# Substitutions in a nanobody against a heavy-metal-associated domain protein

The target is a heavy-metal-associated domain-containing protein from a Kiritimatiellia bacterium; the sequence may represent just one domain.

Target sequence: MMKFTPKTLIFMVSLIAASTGCYRNDTRTLVFDVPALRSQACSDSLQNAMKMIDGVQTVEADLAQGKLTVTFDGLKLGIKNVEYVILGAGFDVNGSPGVASAKAQLPPECR

Its site comprises helical residues Asn48, Ala49, Met52, Asn81, Tyr84, Val85, Gly88, Ala100, Ser101 and Gln105, and loop residues Ile53, Asp54, Lys76, Leu77 and Val99. The binder is a nanobody, numbered sequentially rather than by an antibody scheme.

Starting design: DVQLVESGGGLVQPGGSLRLSCAASESPISGYSLAWYRQGPGEQRELVAVINSKGNTLYADSVKGRFTISRDNAKNMVYLLMSNLRPEDTAVYYCNRYYFGPWGQGTQVTVSS

Backbone model:
Amino acid sequence: MMKFTPKTLIFMVSLIAASTGCYRNDTRTLVFDVPALRSQACSDSLQNAMKMIDGVQTVEADLAQGKLTVTFDGLKLGIKNVEYVILGAGFDVNGSPGVASAKAQLPPECR
Amino acid sequence: DVQLVESGGGLVQPGGSLRLSCAASESPISGYSLAWYRQGPGEQRELVAVINSKGNTLYADSVKGRFTISRDNAKNMVYLLMSNLRPEDTAVYYCNRYYFGPWGQGTQVTVSS
């Protein structure tokens, strides 16, 4: 066995693992800081916008802390796309200001 | 990657109607949520209407009952039918996937007497 077997073995293992992992496991779960997310009315408004997204799997609100946990398909959406929908619904997210005209249409307690 | 081009804008009197078109190429739209946005003079770009891949719709409160978003997946088109137009509807209108930039040139709608 004169072939450089250790090199060949490393190549085969690295190639298979990298290829398989990338294509099948791009589901992302991230927590977004949404300070105004403190009532059910605010949560309902935001979740209505979020349910229009292709690629979002779950959306869970923590009203006590003003946080939104979003699970999404990373092949369809990036983090900034999810943030953009939250901002477009009129909510501040992670310190960035929501769209003012959308915020004006939210229930008063969500502004 | 889907490419979207807006058209159908123009000058219209208050109370008038206009239909905007969004032609898609490079990829089918059938798996995407598509949206119309607008940006008036000195304003932020705002969502006007969304239609998801199943045909469900969501409208900004300012346009409910006056605007209708629709899609024709076979023609790879999205439309915005605007009725009972008001001066405050004056804006550049953009078509895009519901959460994506970059933005195209848009199509100007001007509502003026």

All structures and binding effects here are computed, not measured, and may be mistaken. Each candidate is built on the running best and compared with it.

## S33D+S53Y

True or false: S33D+S53Y weakens predicted binding.

Result: True, by a large margin. In the starting design, the binder's Ser33 (CDR1) and Ser53 (CDR2) hydrogen-bond to the target's Asp54, and Ser33 also bonds to the target's Met52 backbone. The candidate has no reliable pose. Aspartate may repel Asp54, and tyrosine may crowd it.

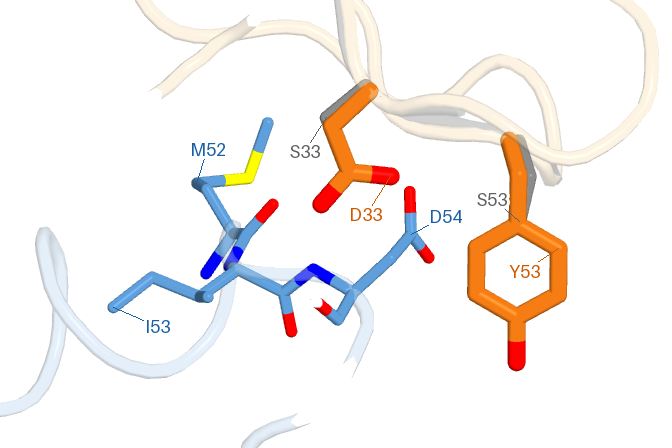
S33D+S53Y laid onto the earlier pose near the target's Met52, Ile53 and Asp54, with old side chains gray, new ones orange and target residues blue. Only one of the repeated predictions is pictured each time, with dashes for its possible hydrogen bonds; the description keeps to bonds found in a majority of the models.

## R97P

How would you characterise the effect of R97P?

Result: Unfavourable: predicted binding suffers. The binder's Arg97 in CDR3 only grazes the target's Lys76, so that contact explains little. Proline restricts the backbone and might distort the loop, which would fit the uncertain placement of this candidate.

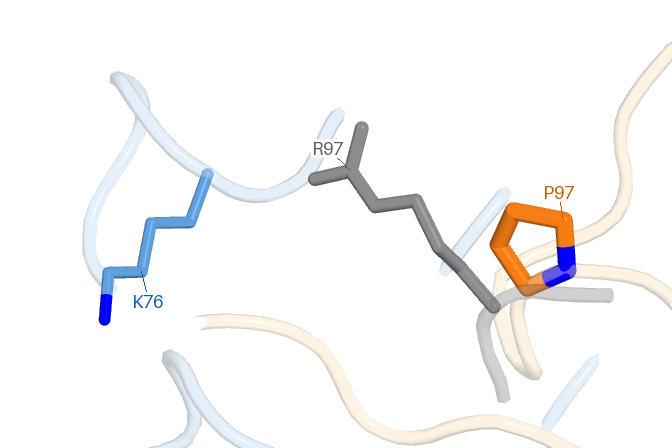
R97P beside the target's Lys76.

## Y32K+T57I

Is the Y32K+T57I version a better binder than the running best?

Result: Yes, it is predicted to be better, and it becomes the running best. Before and after, binder position 32 (CDR1) just brushes the target's Asp54, and position 57 (CDR2) the target's Met52. Lysine could complement the acid and isoleucine the methionine, but the contacts neither explain the gain nor divide the credit.

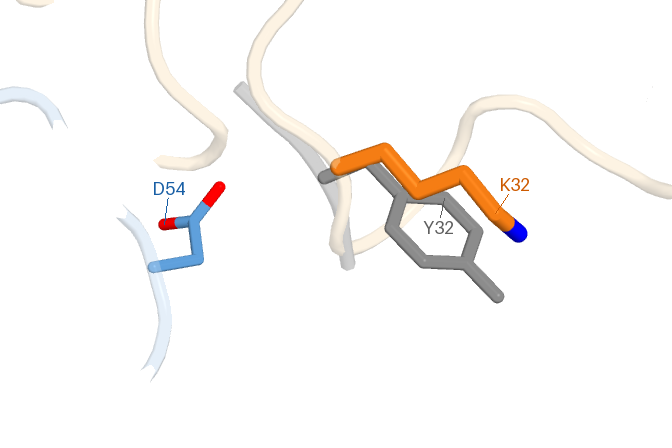
Y32K beside the target's Asp54.

## S53V+Y98D

Which way does affinity move with S53V+Y98D?

Result: Sharply downward, in the prediction. The binder's Tyr98 in CDR3 rests against the target's Met52, Ile53 and Val85 and hydrogen-bonds to the Ala49 backbone. Aspartate would bring charge to this greasy patch, while valine lacks the hydroxyl that binder Ser53 offers the target's Asp54. No dependable pose emerges.

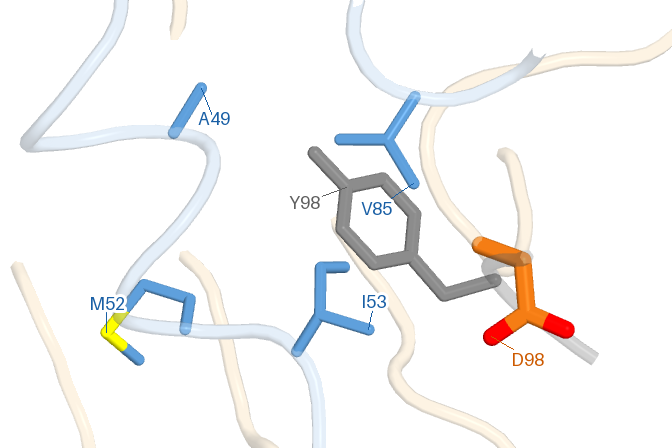
Y98D among the target's Ala49, Met52, Ile53 and Val85.

## F100M

Does F100M hurt or help binding?

Result: It helps predicted binding and is carried forward. In the running best, the binder's Phe100 (CDR3) lies against the target's Tyr84 and makes a backbone hydrogen bond to Asn81. Methionine instead nestles against the target's Ile53, Leu77 and Asn81. Meanwhile, binder Tyr99 shifts its packing from the target's Leu77 and Asn81 to Tyr84, Val85 and Gly88. The flexible chain may let both residues fit better.

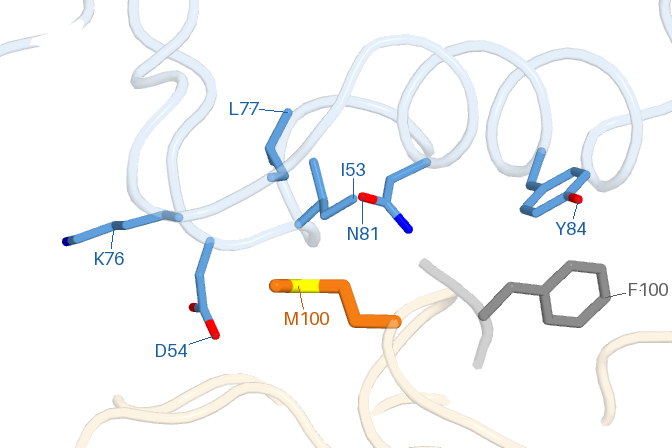
F100M with the target's Ile53, Leu77, Asn81 and Tyr84.

## K32H+S33T

True or false: K32H+S33T makes the nanobody a weaker binder.

Result: True; it is predicted to be much weaker. Binder position 32 stays marginal. Thr33 still bonds to the target's Asp54 and adds packing on Ile53, but loses serine's bond to the Met52 backbone. The binder's Asn52 and Ser53 gain hydrogen bonds, yet its Arg97 loses a salt bridge to the target's Asp54, and its Tyr98 loses the bond to Ala49. Threonine's extra methyl may disturb this network, though histidine could also contribute.

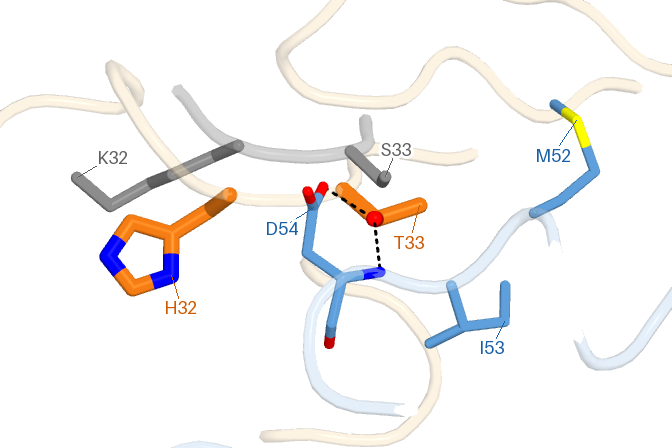
K32H+S33T near the target's Met52, Ile53 and Asp54.

## L58N

What is the effect of L58N on binding?

Result: Unfavourable: computed binding declines. The binder's Leu58 in CDR2 leans on the target's Met52. Asparagine keeps that contact and adds a hydrogen bond to the target's Asn48 backbone, which apparently fails to repay the loss of leucine's nonpolar surface.

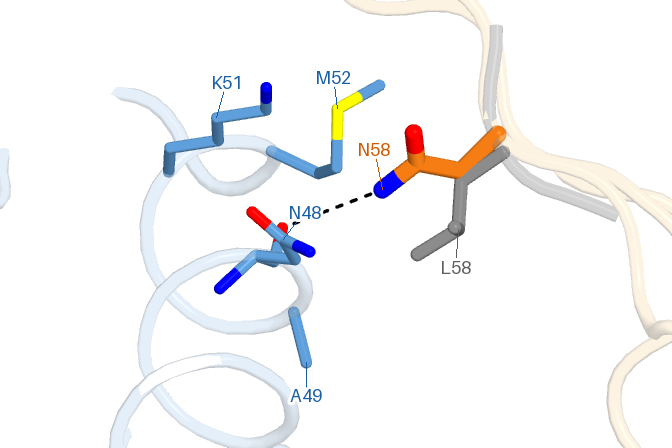
L58N near the target's Asn48, Ala49 and Met52.

## Y98L+Y99M

Does the Y98L+Y99M version outperform the running best?

Result: No, it is modelled as a far poorer binder. The two binder tyrosines cover the target's Met52, Ile53, Tyr84, Val85 and Gly88, with hydrogen bonds to Ala49 and Asn81. Their replacements are hydrophobic but yield no trustworthy pose, suggesting that ring shape or a hydroxyl matters at one or both positions.

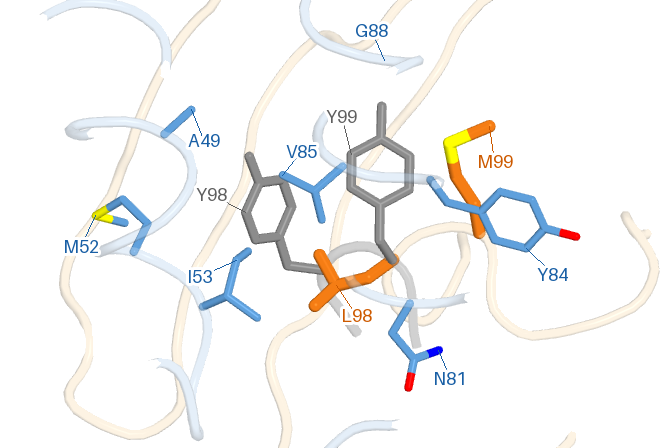
Y98L+Y99M with the target's Ala49, Met52, Ile53, Asn81, Tyr84 and Val85.

## G31K+M100I

In which direction does G31K+M100I take affinity?

Result: Upward, by prediction, making this the running best. Binder Lys31 in CDR1, like the glycine before it, scarcely reaches the target's Asp54. Ile100 retains methionine's packing on the target's Ile53 and Leu77 but not Asn81, and binder Tyr99 leaves the target's Gly88. Added positive charge or a more rigid hydrophobic side chain might help, but the contacts do not settle why.

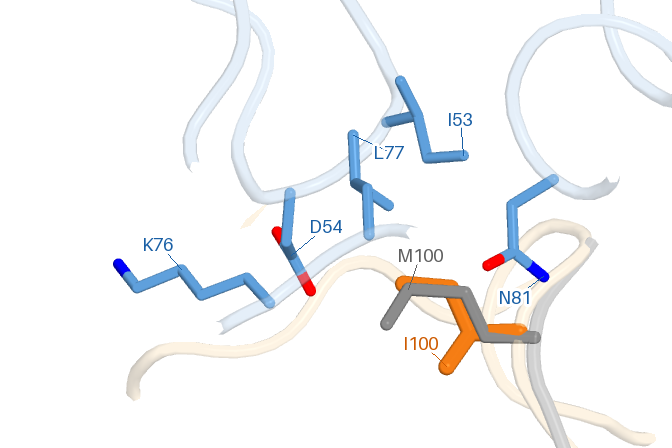
M100I near the target's Ile53, Leu77 and Asn81.

## L58M+Y99R

Say whether L58M+Y99R hurts or helps.

Result: It hurts predicted binding severely. The binder's Leu58 now sits against the target's Ala49, and its Tyr99 against Tyr84 and Val85. The candidate cannot be placed with confidence. Arginine's charge seems ill suited to that nonpolar surface, although methionine's share is unknown.

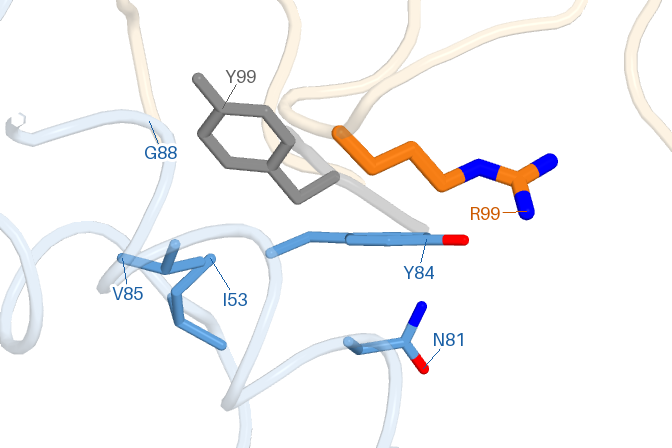
Y99R near the target's Asn81, Tyr84 and Val85.

## K32E+N56I

True or false: K32E+N56I loosens binding.

Result: True, and the predicted loss is large. The binder's Asn56 in CDR2 packs against the target's Met52, whereas isoleucine hardly meets it. Binder Glu32 remains peripheral but puts negative charge near the target's Asp54, possibly repelling it. Binder Ser53 gains a bond to that acid, but Arg97 loses its salt bridge, and framework Asp61 lets go of the target's Gln105.

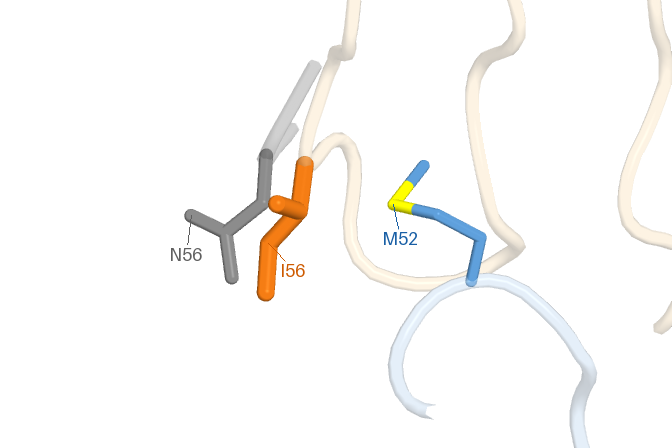
N56I beside the target's Met52.

## S33L+Y98S

How would you describe the effect of S33L+Y98S?

Result: Strongly unfavourable for predicted binding. Leucine cannot make binder Ser33's side-chain hydrogen bonds, and serine is probably too small to replace binder Tyr98 across the target's Met52, Ile53 and Val85. The model finds no convincing pose.

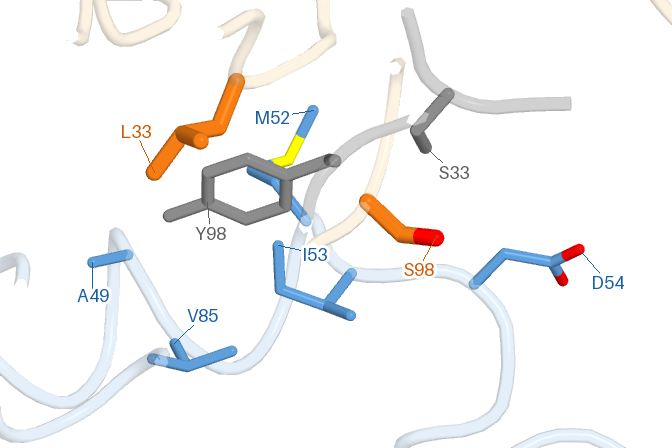
S33L+Y98S with the target's Ala49, Met52, Ile53, Asp54 and Val85.

## I57R+L58I

Is I57R+L58I an improvement on the running best?

Result: No, it is expected to bind far more poorly. Binder position 57 still only skims the target's Met52, while position 58 moves its packing from the target's Ala49 to Met52. These modest contact changes do not account for so large a drop.

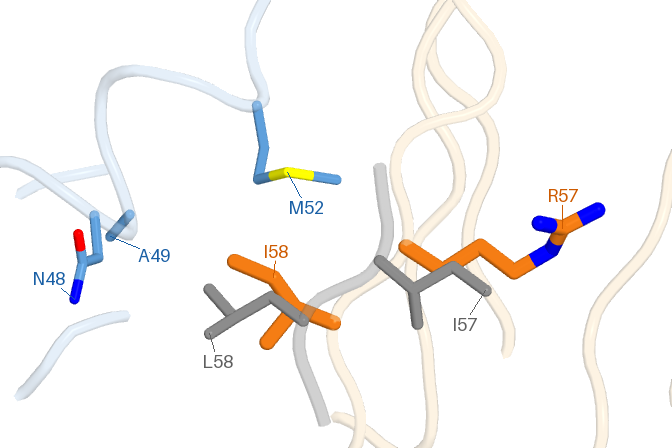
I57R+L58I near the target's Asn48, Ala49 and Met52.

## I51V+Y99F

Where does affinity go with I51V+Y99F?

Result: Steeply downward, as computed. Binder position 51 in CDR2 has little contact with the target's Met52 either way. Binder Phe99 keeps the target's Val85 but loses Tyr84 and the backbone bond to Asn81. Although binder Ser53 gains a bond to the target's Asp54, framework Gln44, Glu46 and Asp61 lose contacts with the target's Val99, Ser101 and Gln105. The whole binder may have shifted.

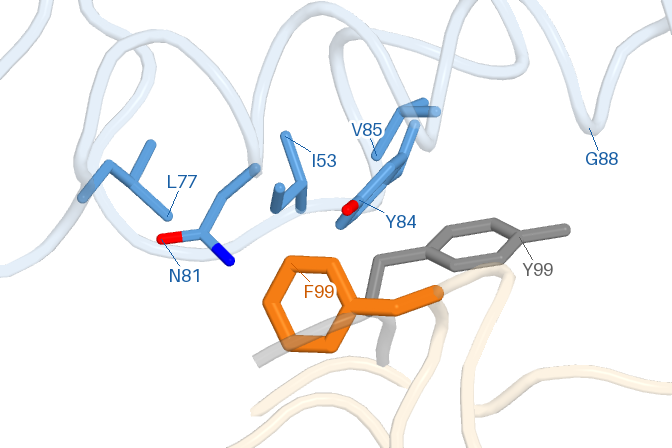
Y99F near the target's Asn81, Tyr84 and Val85.

## N52Y+I57T

Does N52Y+I57T help or hurt?

Result: It hurts predicted binding greatly, leaving the pose unresolved. The binder's Asn52 in CDR2 fits against the target's Met52, where tyrosine may be too bulky. I57T also undoes half of an earlier favourable pair, so either substitution could matter.

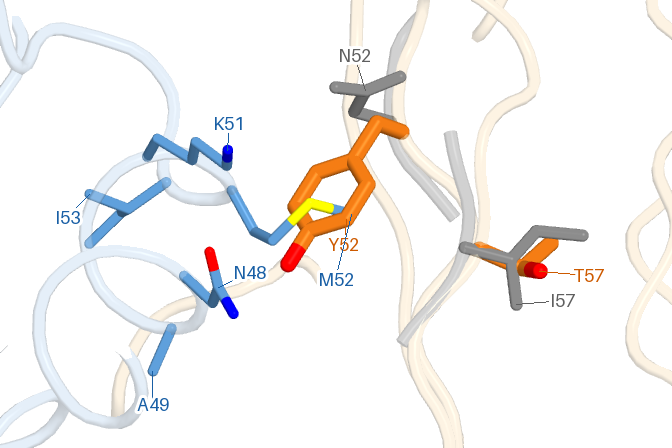
N52Y+I57T laid onto the earlier pose near the target's Ala49, Met52 and Ile53.

## S33K+Y99W

True or false: S33K+Y99W reduces affinity.

Result: True; predicted affinity falls a long way, with no credible pose. Lysine could in principle pair with the target's Asp54, but is probably too long for binder Ser33's close hydrogen bonds. Tryptophan may likewise overfill binder Tyr99's place against the target's Tyr84 and Val85.

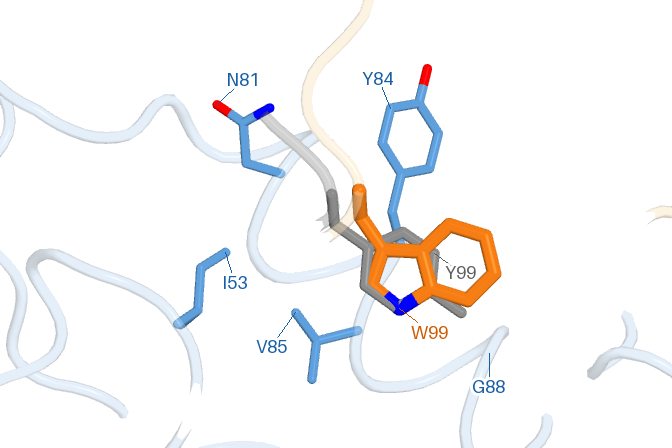
Y99W laid onto the earlier pose near the target's Asn81, Tyr84 and Val85.

## R97Y+Y99F

What does R97Y+Y99F do to binding?

Result: It is highly unfavourable in the model. Binder Arg97's salt bridge to the target's Asp54 disappears, and tyrosine finds no lasting contact. Binder Phe99 packs only on the target's Asn81, and binder Ile100 loses Ile53 and Leu77, although binder Ser53 gains a bond to Asp54. Both Phe99 candidates lose the target's Tyr84, hinting that the hydroxyl helps seat the ring, but neither isolates it.

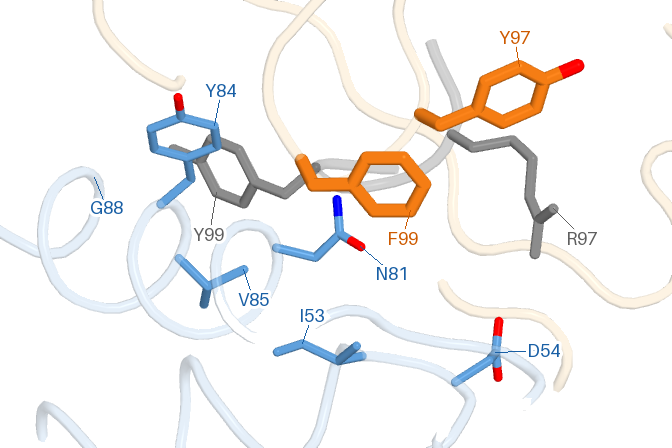
R97Y+Y99F with the target's Asp54, Asn81, Tyr84 and Val85.

## Y99D+I100E

Does the Y99D+I100E version bind better than the running best?

Result: No, its predicted binding is far poorer and its placement uncertain. Two acids replace the binder residues covering the target's Tyr84, Val85, Ile53 and Leu77. Burying charge against these side chains is probably costly.

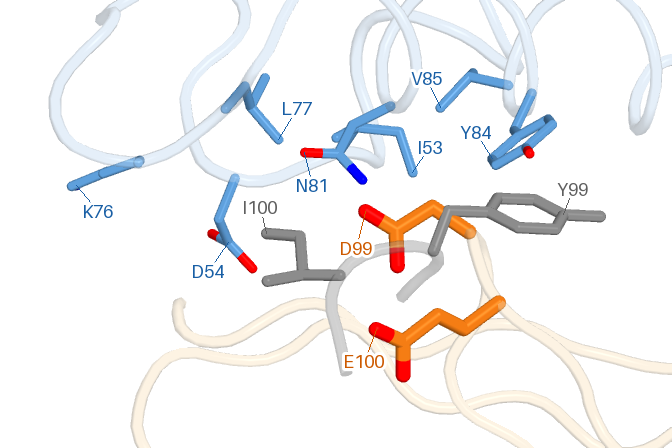
Y99D+I100E with the target's Ile53, Leu77, Tyr84 and Val85.

## K31H+Y99M

Which way does K31H+Y99M move affinity?

Result: Far downward, by prediction, without a settled pose. Histidine largely removes binder Lys31's charge near the target's Asp54, and methionine lacks the flat ring that binder Tyr99 lays on Tyr84 and Val85. The ring's more extensive contact makes its loss the likelier cause.

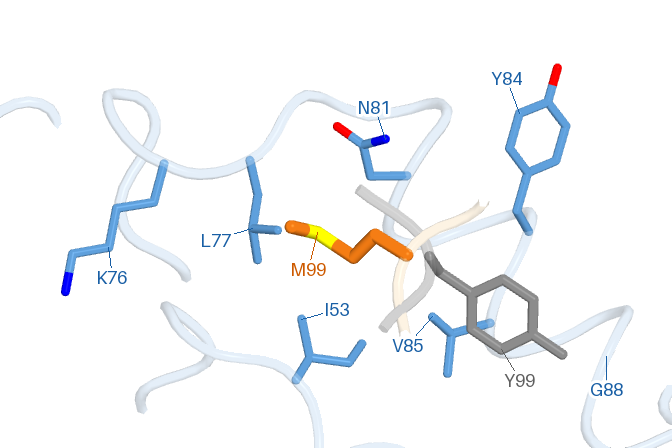
Y99M near the target's Asn81, Tyr84 and Val85.

## What this target wants from a binder

The overall best design carries G31K+Y32K+T57I+F100I. It is predicted to bind far better than the start, with a confidently modelled interface.

Final design: DVQLVESGGGLVQPGGSLRLSCAASESPISKKSLAWYRQGPGEQRELVAVINSKGNILYADSVKGRFTISRDNAKNMVYLLMSNLRPEDTAVYYCNRYYIGPWGQGTQVTVSS

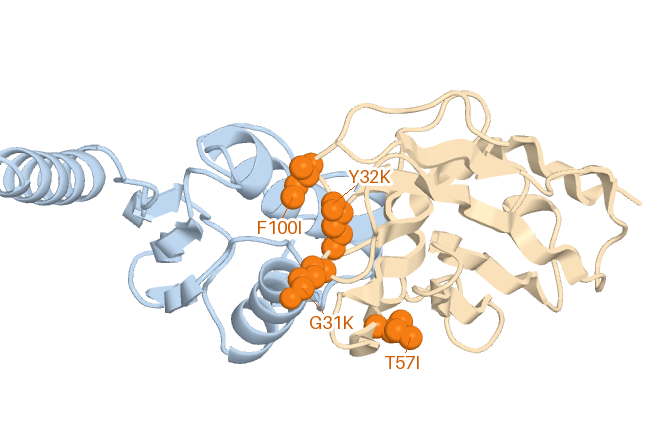
The final complex, with the target pale blue, the binder pale orange and side chains that differ from the start as orange spheres.

The predictions favor a hydrophobic CDR3 core: tyrosines at binder positions 98 and 99 over the target's Met52, Ile53, Tyr84 and Val85, and isoleucine or methionine at 100 against Ile53 and Leu77. Around the target's Asp54, they favor a small hydrogen-bonding serine at binder position 33 and a salt-bridging arginine at 97. Lysines at 31 and 32 and isoleucine at 57 belong to improved designs, though none is tested alone.

Binder Val50, Asn52 and Asn56 border the target's Met52, and nonpolar Leu58 meets Ala49. Framework Gln44, Glu46 and Asp61 add polar contacts with the target's Ala100, Ser101 and Gln105.

The predictions argue against proline at binder position 97 and asparagine at 58. Less directly, since the evidence comes from paired substitutions, they discourage replacing either core tyrosine, enlarging Ser33, putting charge on the hydrophobic patch, or adding acids near the target's Asp54.